Target, CdiI immunity protein domain-containing protein: MAGGEMMVPDWPGRIVGDEGHDRIAACLVLDIQNAPEWAQIVLDRVDAIINGSEDHWEMAMNAYILKMDAAICEIAPAYEEQDEEIVWVPSLEFRAALVAWIEQIDQSTG

Starting antibody Fv (chains numbered sequentially; H: marks heavy, L: light, and target residues have no prefix): VH: QVQLQESGPGLVKPSQTLSLTCSFSGFSFNILGSASGWIRQPSGKGLEWLAHINFLDYKAYNPSLKSRLTISKDTSKNQVSLKITSVTAADTAVYFCAHNLQYQSLSQYWGQGTLVTVSS VL: DIQMTQSTSSLSASVGDRVTITCRASQSISNLLNWYQQKPGKAVKLLIYYADRLQSGVPSRFSGSGSGTDYTLTISSLQQEDFATYFCQQNSNPHPTFGQGTKLEIK

All structures and binding effects here are computed rather than measured, and may be mistaken.

## Candidate 1: H:D57Y

H:D57Y appeared inconsequential for predicted binding. In CDR-H2, H:Asp57 only grazed the target's Glu81, and tyrosine did the same. Removing a negative charge near that glutamate brought no evident benefit, so the starting sequence remained the working design.

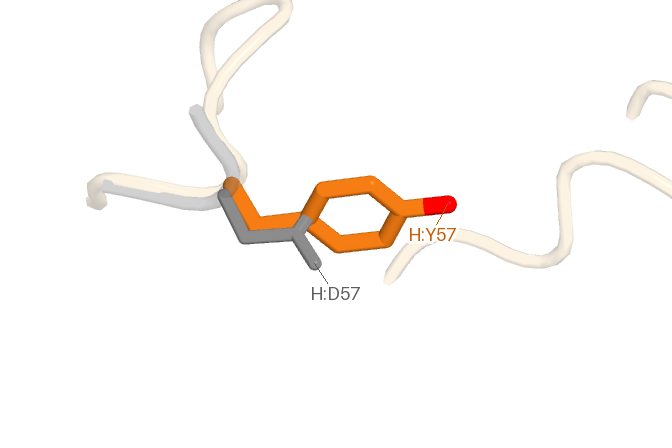
H:D57Y is shown with the old side chain gray and the new one orange; target residues, blue in close-ups, are too distant to appear here. Here and below, any dashes link polar atoms that lie close in one sampled model; the discussion ignores those that don't recur across predictions.

## Candidate 2: H:Q102G

The H:Q102G variant was predicted to leave the binder just as able to bind, and was not kept. In CDR-H3, the backbone of H:Gln102 had hydrogen-bonded to Asn62, whereas glycine only skimmed Asp31, Gln33 and Asn62. A new salt bridge between L:Arg53 and Asp44 may have offset the loss.

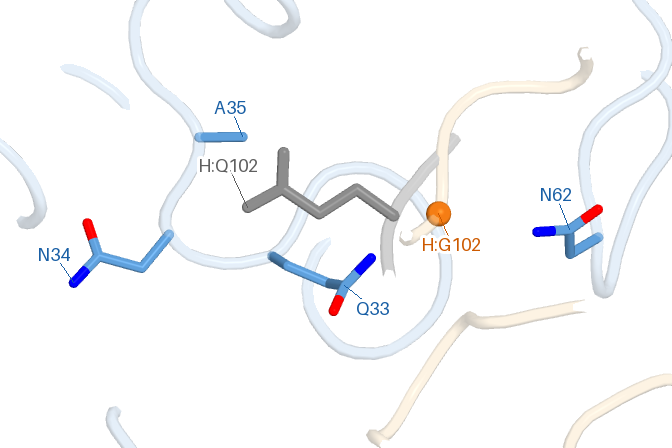
H:Q102G is shown with target residues Gln33, Asn34, Ala35 and Asn62.

## Candidate 3: H:Q102S

With H:Q102S in place, the binder was expected to hold the target as before. Serine traded the bond to Asn62 for one to the backbone of Asp31, and rested against both residues. The exchange seemed roughly even, and glutamine stayed.

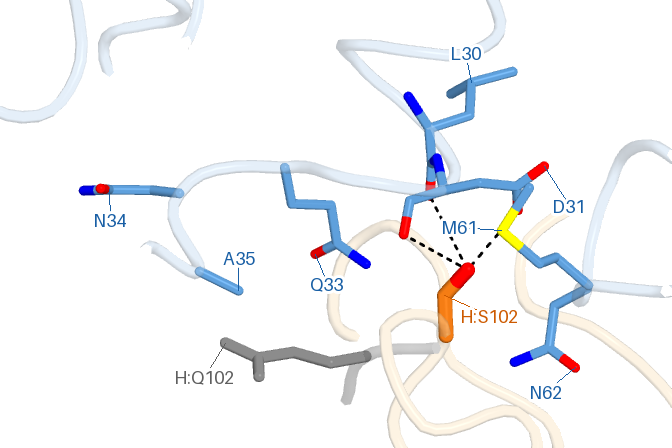
H:Q102S is shown among target residues including Asp31, Gln33 and Asn62.

## Candidate 4: H:Q102T

Predicted binding for H:Q102T was likely equal to that of the working design, which stood. With threonine, the backbone hydrogen bond went to Gln33 instead of Asn62, and H:Leu32 picked up contact with Met6. The tolerance of glycine, serine and threonine suggested that the long glutamine side chain contributed little.

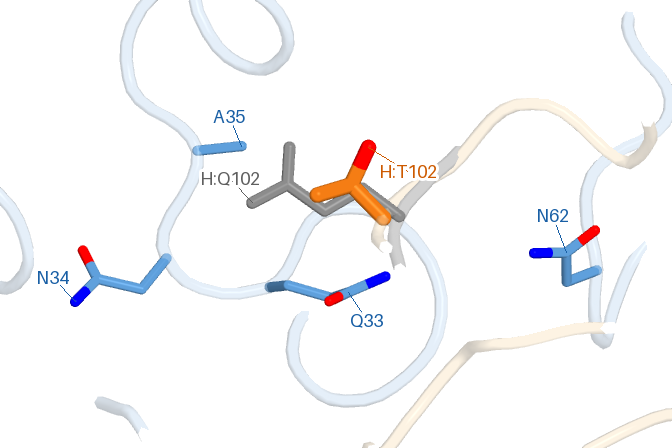
H:Q102T is shown beside target residues Gln33, Asn34, Ala35 and Asn62.

## Candidate 5: H:L101K

H:L101K appeared to make no real difference to modelled binding and was set aside. H:Leu101 in CDR-H3 had scarcely reached Gln33. Lysine hydrogen-bonded to that residue through its backbone, while H:Gln102 lost its bond to Asn62. The added charge found no salt-bridge partner.

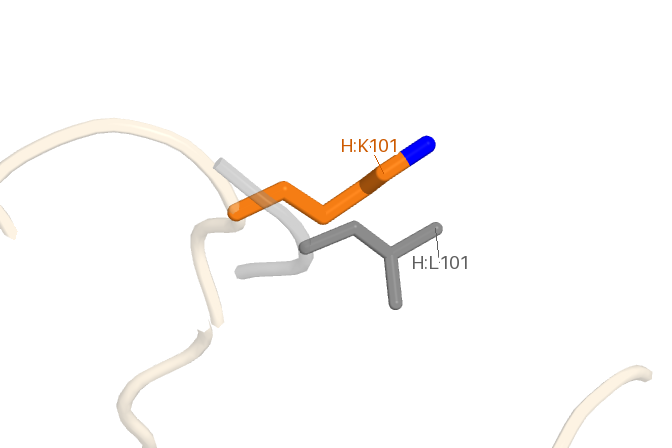
H:L101K is shown with no target residue near enough to draw.

## Candidate 6: H:Y103W

The H:Y103W variant was computed to be about as capable of binding as the working design. Both tyrosine and tryptophan at this CDR-H3 position lay against Trp38, on a target helix, and H:Gln104 gained contact with Asn62. Either aromatic ring seemed sufficient, and tyrosine was retained.

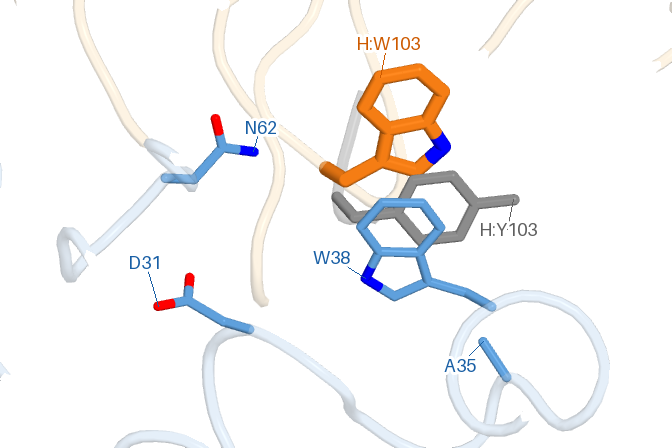
H:Y103W is shown with target residues Asp31, Ala35, Trp38 and Asn62.

## Candidate 7: H:Y58E

Once H:Y58E was introduced, the binder was predicted to hold the target more loosely. H:Tyr58 in CDR-H2 had nestled against Tyr79, Glu81 and Gln82 in a target loop. The variant could not be placed reliably, so its contacts were unknown. Losing the ring was a plausible cause, perhaps compounded by bringing negative charge to an acidic loop. Tyrosine stayed.

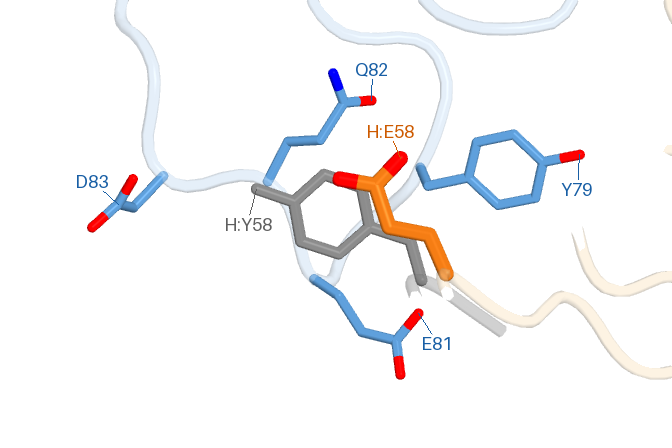
H:Y58E is shown with target residues Tyr79, Glu81, Gln82 and Asp83.

## Candidate 8: H:N100A

Computed affinity for H:N100A was probably level with that of the working design, and the mutation was dropped. H:Asn100 in CDR-H3 had only brushed Asn62, and alanine made no consistent target contact. There was apparently little to lose by trimming the amide.

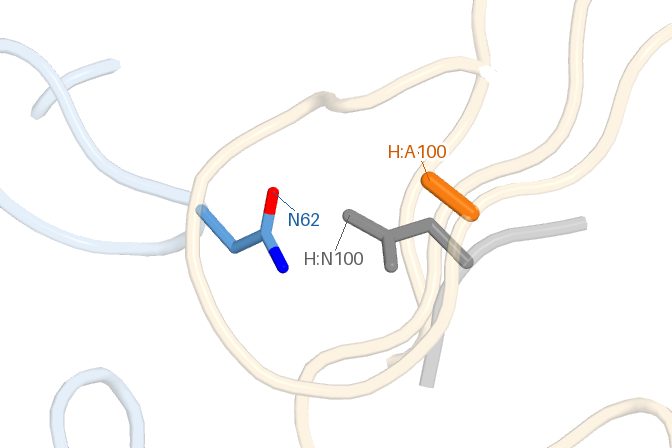
H:N100A is shown near the target's Asn62.

## Candidate 9: H:G33E

H:G33E appeared highly beneficial to predicted binding and entered the working design. In CDR-H1, H:Gly33 had made a backbone hydrogen bond to Asn62; glutamate instead lay against the target's Gln33.

Contacts shifted in both chains. H:Phe55 gained packing with Asn62, L:Tyr49 with Glu37, and L:Pro94 with Ala60. Meanwhile, H:Leu32 lost its packing with Leu30, H:Asn54 its packing with Tyr79, and H:Gln102 its bond to Asn62. Since the glutamate formed no salt bridge, the large gain may have reflected a resettling of the interface more than the charge itself.

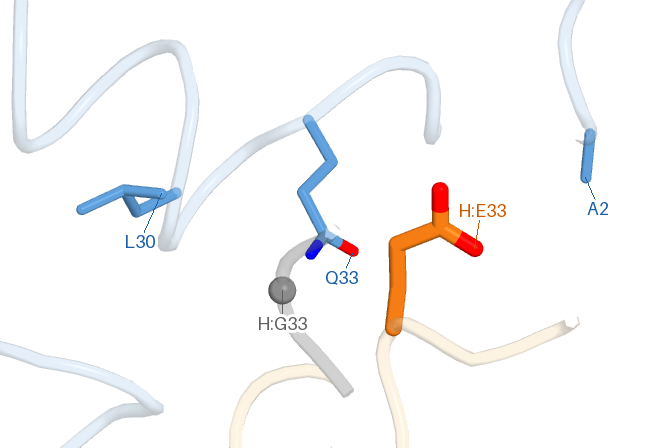
H:G33E is shown with target residues Ala2, Leu30 and Gln33.

## Candidate 10: L:L32F

The L:L32F variant was predicted to leave binding much as it was. L:Leu32 in CDR-L1 sat against Met59 on a target strand, and phenylalanine kept that contact while also covering Trp38 and Trp57. The contacts did not explain why the broader hydrophobic coverage brought no gain. Leucine was kept.

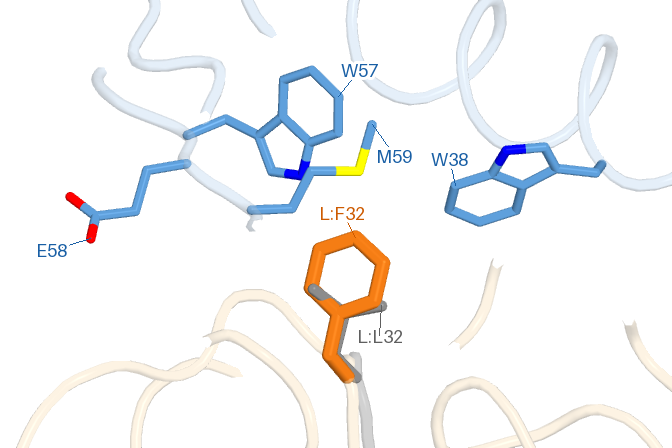
L:L32F is shown with target residues Trp38, Trp57, Glu58 and Met59.

## Candidate 11: H:Y58S

With H:Y58S, the binder was expected to hold the target far more loosely, and the mutation was rejected. Serine kept the contact with Tyr79 but gave up Glu81 and Gln82. Packing of L:Tyr49 with Glu37 and L:Pro94 with Ala60 also disappeared.

A backbone hydrogen bond from H:Glu33 to Gln33 did not compensate, nor did new contacts of H:Asn54 with Tyr79 and H:Phe55 with Ala63. Because neutral serine and acidic glutamate both fared poorly, the missing aromatic ring was the likeliest shared cause.

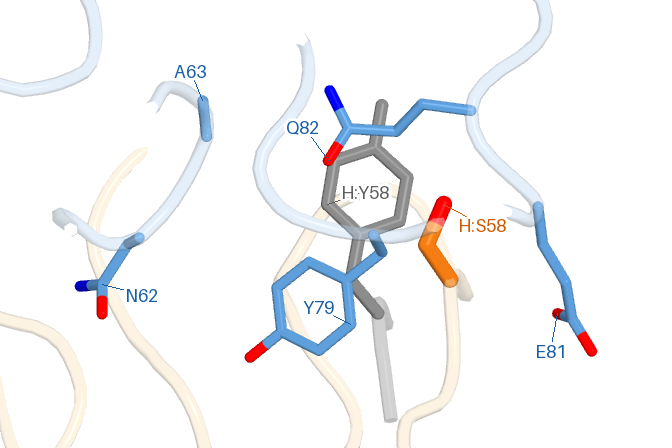
H:Y58S is shown with target residues Asn62, Ala63, Tyr79, Glu81 and Gln82.

## Candidate 12: L:R53H

Modelled binding for L:R53H was likely worse than that of the working design, so arginine stayed. L:Arg53 in CDR-L2 had formed a salt bridge with Glu37 and leaned on Ile41, both helical residues. Histidine, shorter and mostly uncharged, kept only Ile41, and L:Pro94 lost contact with Ala60. These losses apparently outweighed a new backbone bond from H:Glu33 to Gln33 and packing of H:Gln104 against Met61.

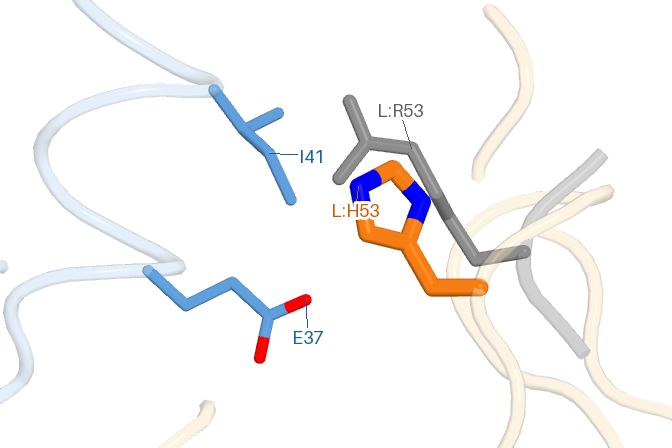
L:R53H is shown with target residues Glu37 and Ile41.

## Candidate 13: L:S30Y

L:S30Y appeared beneficial to computed binding and joined H:G33E in the working design. L:Ser30 in CDR-L1 had made only glancing contact with Arg45, Trp57 and Glu58. Tyrosine lay along His56, Trp57 and Glu58, where a target loop runs into a strand. Its ring probably covered surface that serine was too small to reach.

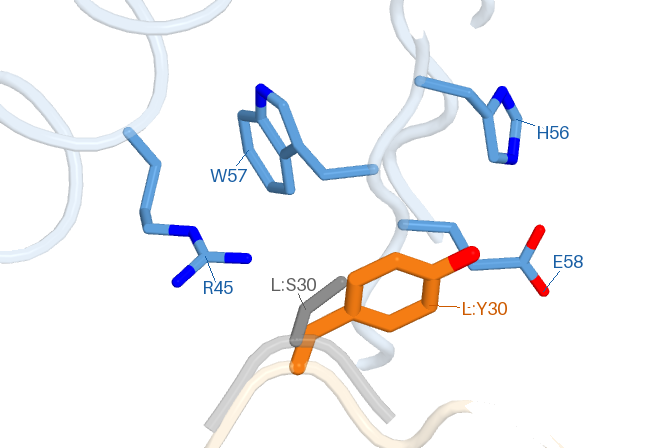
L:S30Y is shown with target residues Arg45, His56, Trp57 and Glu58.

## Candidate 14: H:L32V

The H:L32V variant was predicted to bind about equally well and was not carried forward. H:Leu32 in CDR-H1 had been hydrogen-bonding to Gln33 through its backbone, whereas valine held no lasting contact. The backbone of neighbouring H:Glu33 gained bonds to Gln33 and Asn62, possibly making up the difference.

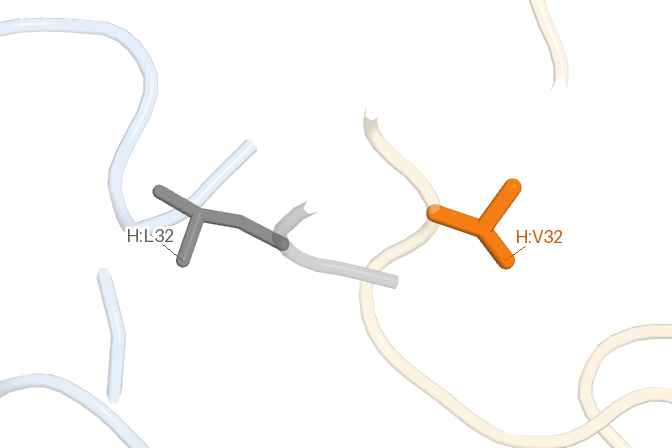
H:L32V is shown with the old binder laid onto the new pose and no target residue close enough to draw.

## Candidate 15: L:R53H

When L:R53H was introduced again, now alongside L:Tyr30, the binder was predicted to hold the target more loosely. Arginine's salt bridge to Glu37 and packing against Ile41 both dwindled to marginal contacts, and L:Leu32 lost its packing with Trp38. A penalty in both backgrounds supported a role for the reach and charge of arginine, which was retained.

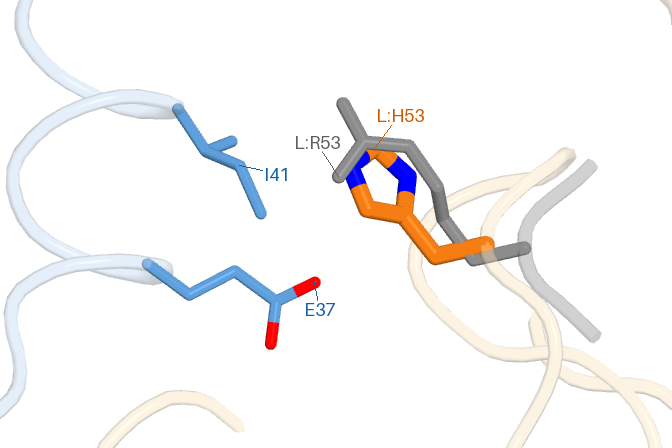
L:R53H is shown beside the target's Glu37 and Ile41.

## Candidate 16: H:Q104F

Expected affinity for H:Q104F was likely on a par with that of the working design, which went unchanged. H:Gln104 in CDR-H3 had lightly touched Asp31, Trp38 and Asn62, while phenylalanine settled against Trp38. As with L:L32F, another ring against this tryptophan brought no evident advantage.

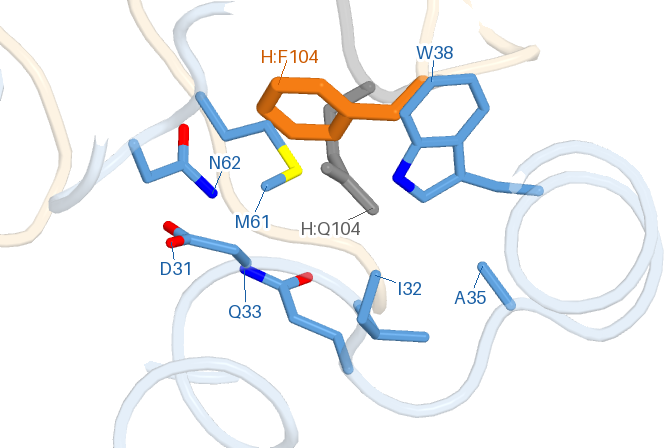
H:Q104F is shown among target residues including Asp31, Trp38, Met61 and Asn62.

## Candidate 17: L:P94V

L:P94V appeared beneficial to predicted binding and was taken into the working design. L:Pro94 in CDR-L3 had rested against Ala60, Ala78 and Tyr79. Valine kept only Tyr79, and H:Ser34 lost a hydrogen bond to Asn62, so the contacts did not explain the gain. Relief of proline's backbone constraint was one untested possibility.

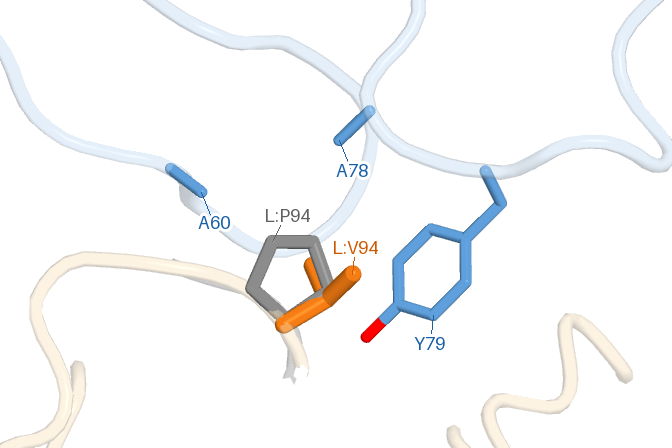
L:P94V is shown with target residues Ala60, Ala78 and Tyr79.

## The resulting design and the target's preferences

The best design overall combined H:G33E, L:S30Y and L:P94V. It was predicted to bind far better than the start, and its interface was modelled with confidence.

Final sequence: VH: QVQLQESGPGLVKPSQTLSLTCSFSGFSFNILESASGWIRQPSGKGLEWLAHINFLDYKAYNPSLKSRLTISKDTSKNQVSLKITSVTAADTAVYFCAHNLQYQSLSQYWGQGTLVTVSS VL: DIQMTQSTSSLSASVGDRVTITCRASQSIYNLLNWYQQKPGKAVKLLIYYADRLQSGVPSRFSGSGSGTDYTLTISSLQQEDFATYFCQQNSNVHPTFGQGTKLEIK

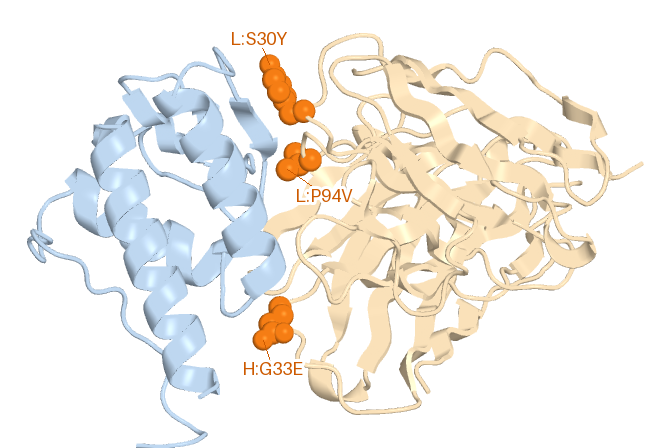
The whole final complex is shown with the target pale blue, the binder pale orange and the side chains that differ from the start as orange spheres.

The predictions favored a large aromatic side chain against the target's Tyr79–Gln82 loop, supplied by H:Tyr58, and a long, positively charged one across Glu37 and Ile41, supplied by L:Arg53. They also favored tyrosine over serine at L:30, beside His56–Glu58, and valine over proline at L:94, beside Tyr79. Glutamate over glycine at H:33 gave the largest gain, though whether its size or its charge mattered was not separated.

Other modelled contacts were never tested by mutation. H:Lys59 and framework H:Lys66 paired with Glu81 and Glu80, while H:Phe55 and H:Leu56 gave hydrophobic cover to Leu30. Hydrogen bonds linked H:His52 to Tyr79, H:Asn54 to the Asn62 backbone, L:Tyr49 to Glu37, and L:Asn31 and L:Tyr50 to Arg45.

The predictions were indifferent to the mutations tried at H:32, H:57, L:32 and H:100 through H:104, including extra aromatic bulk around Trp38, although only aromatic residues were compared at H:103. They favored avoiding a small or acidic residue at H:58, and avoiding a replacement at L:53 that gives up the salt bridge to Glu37.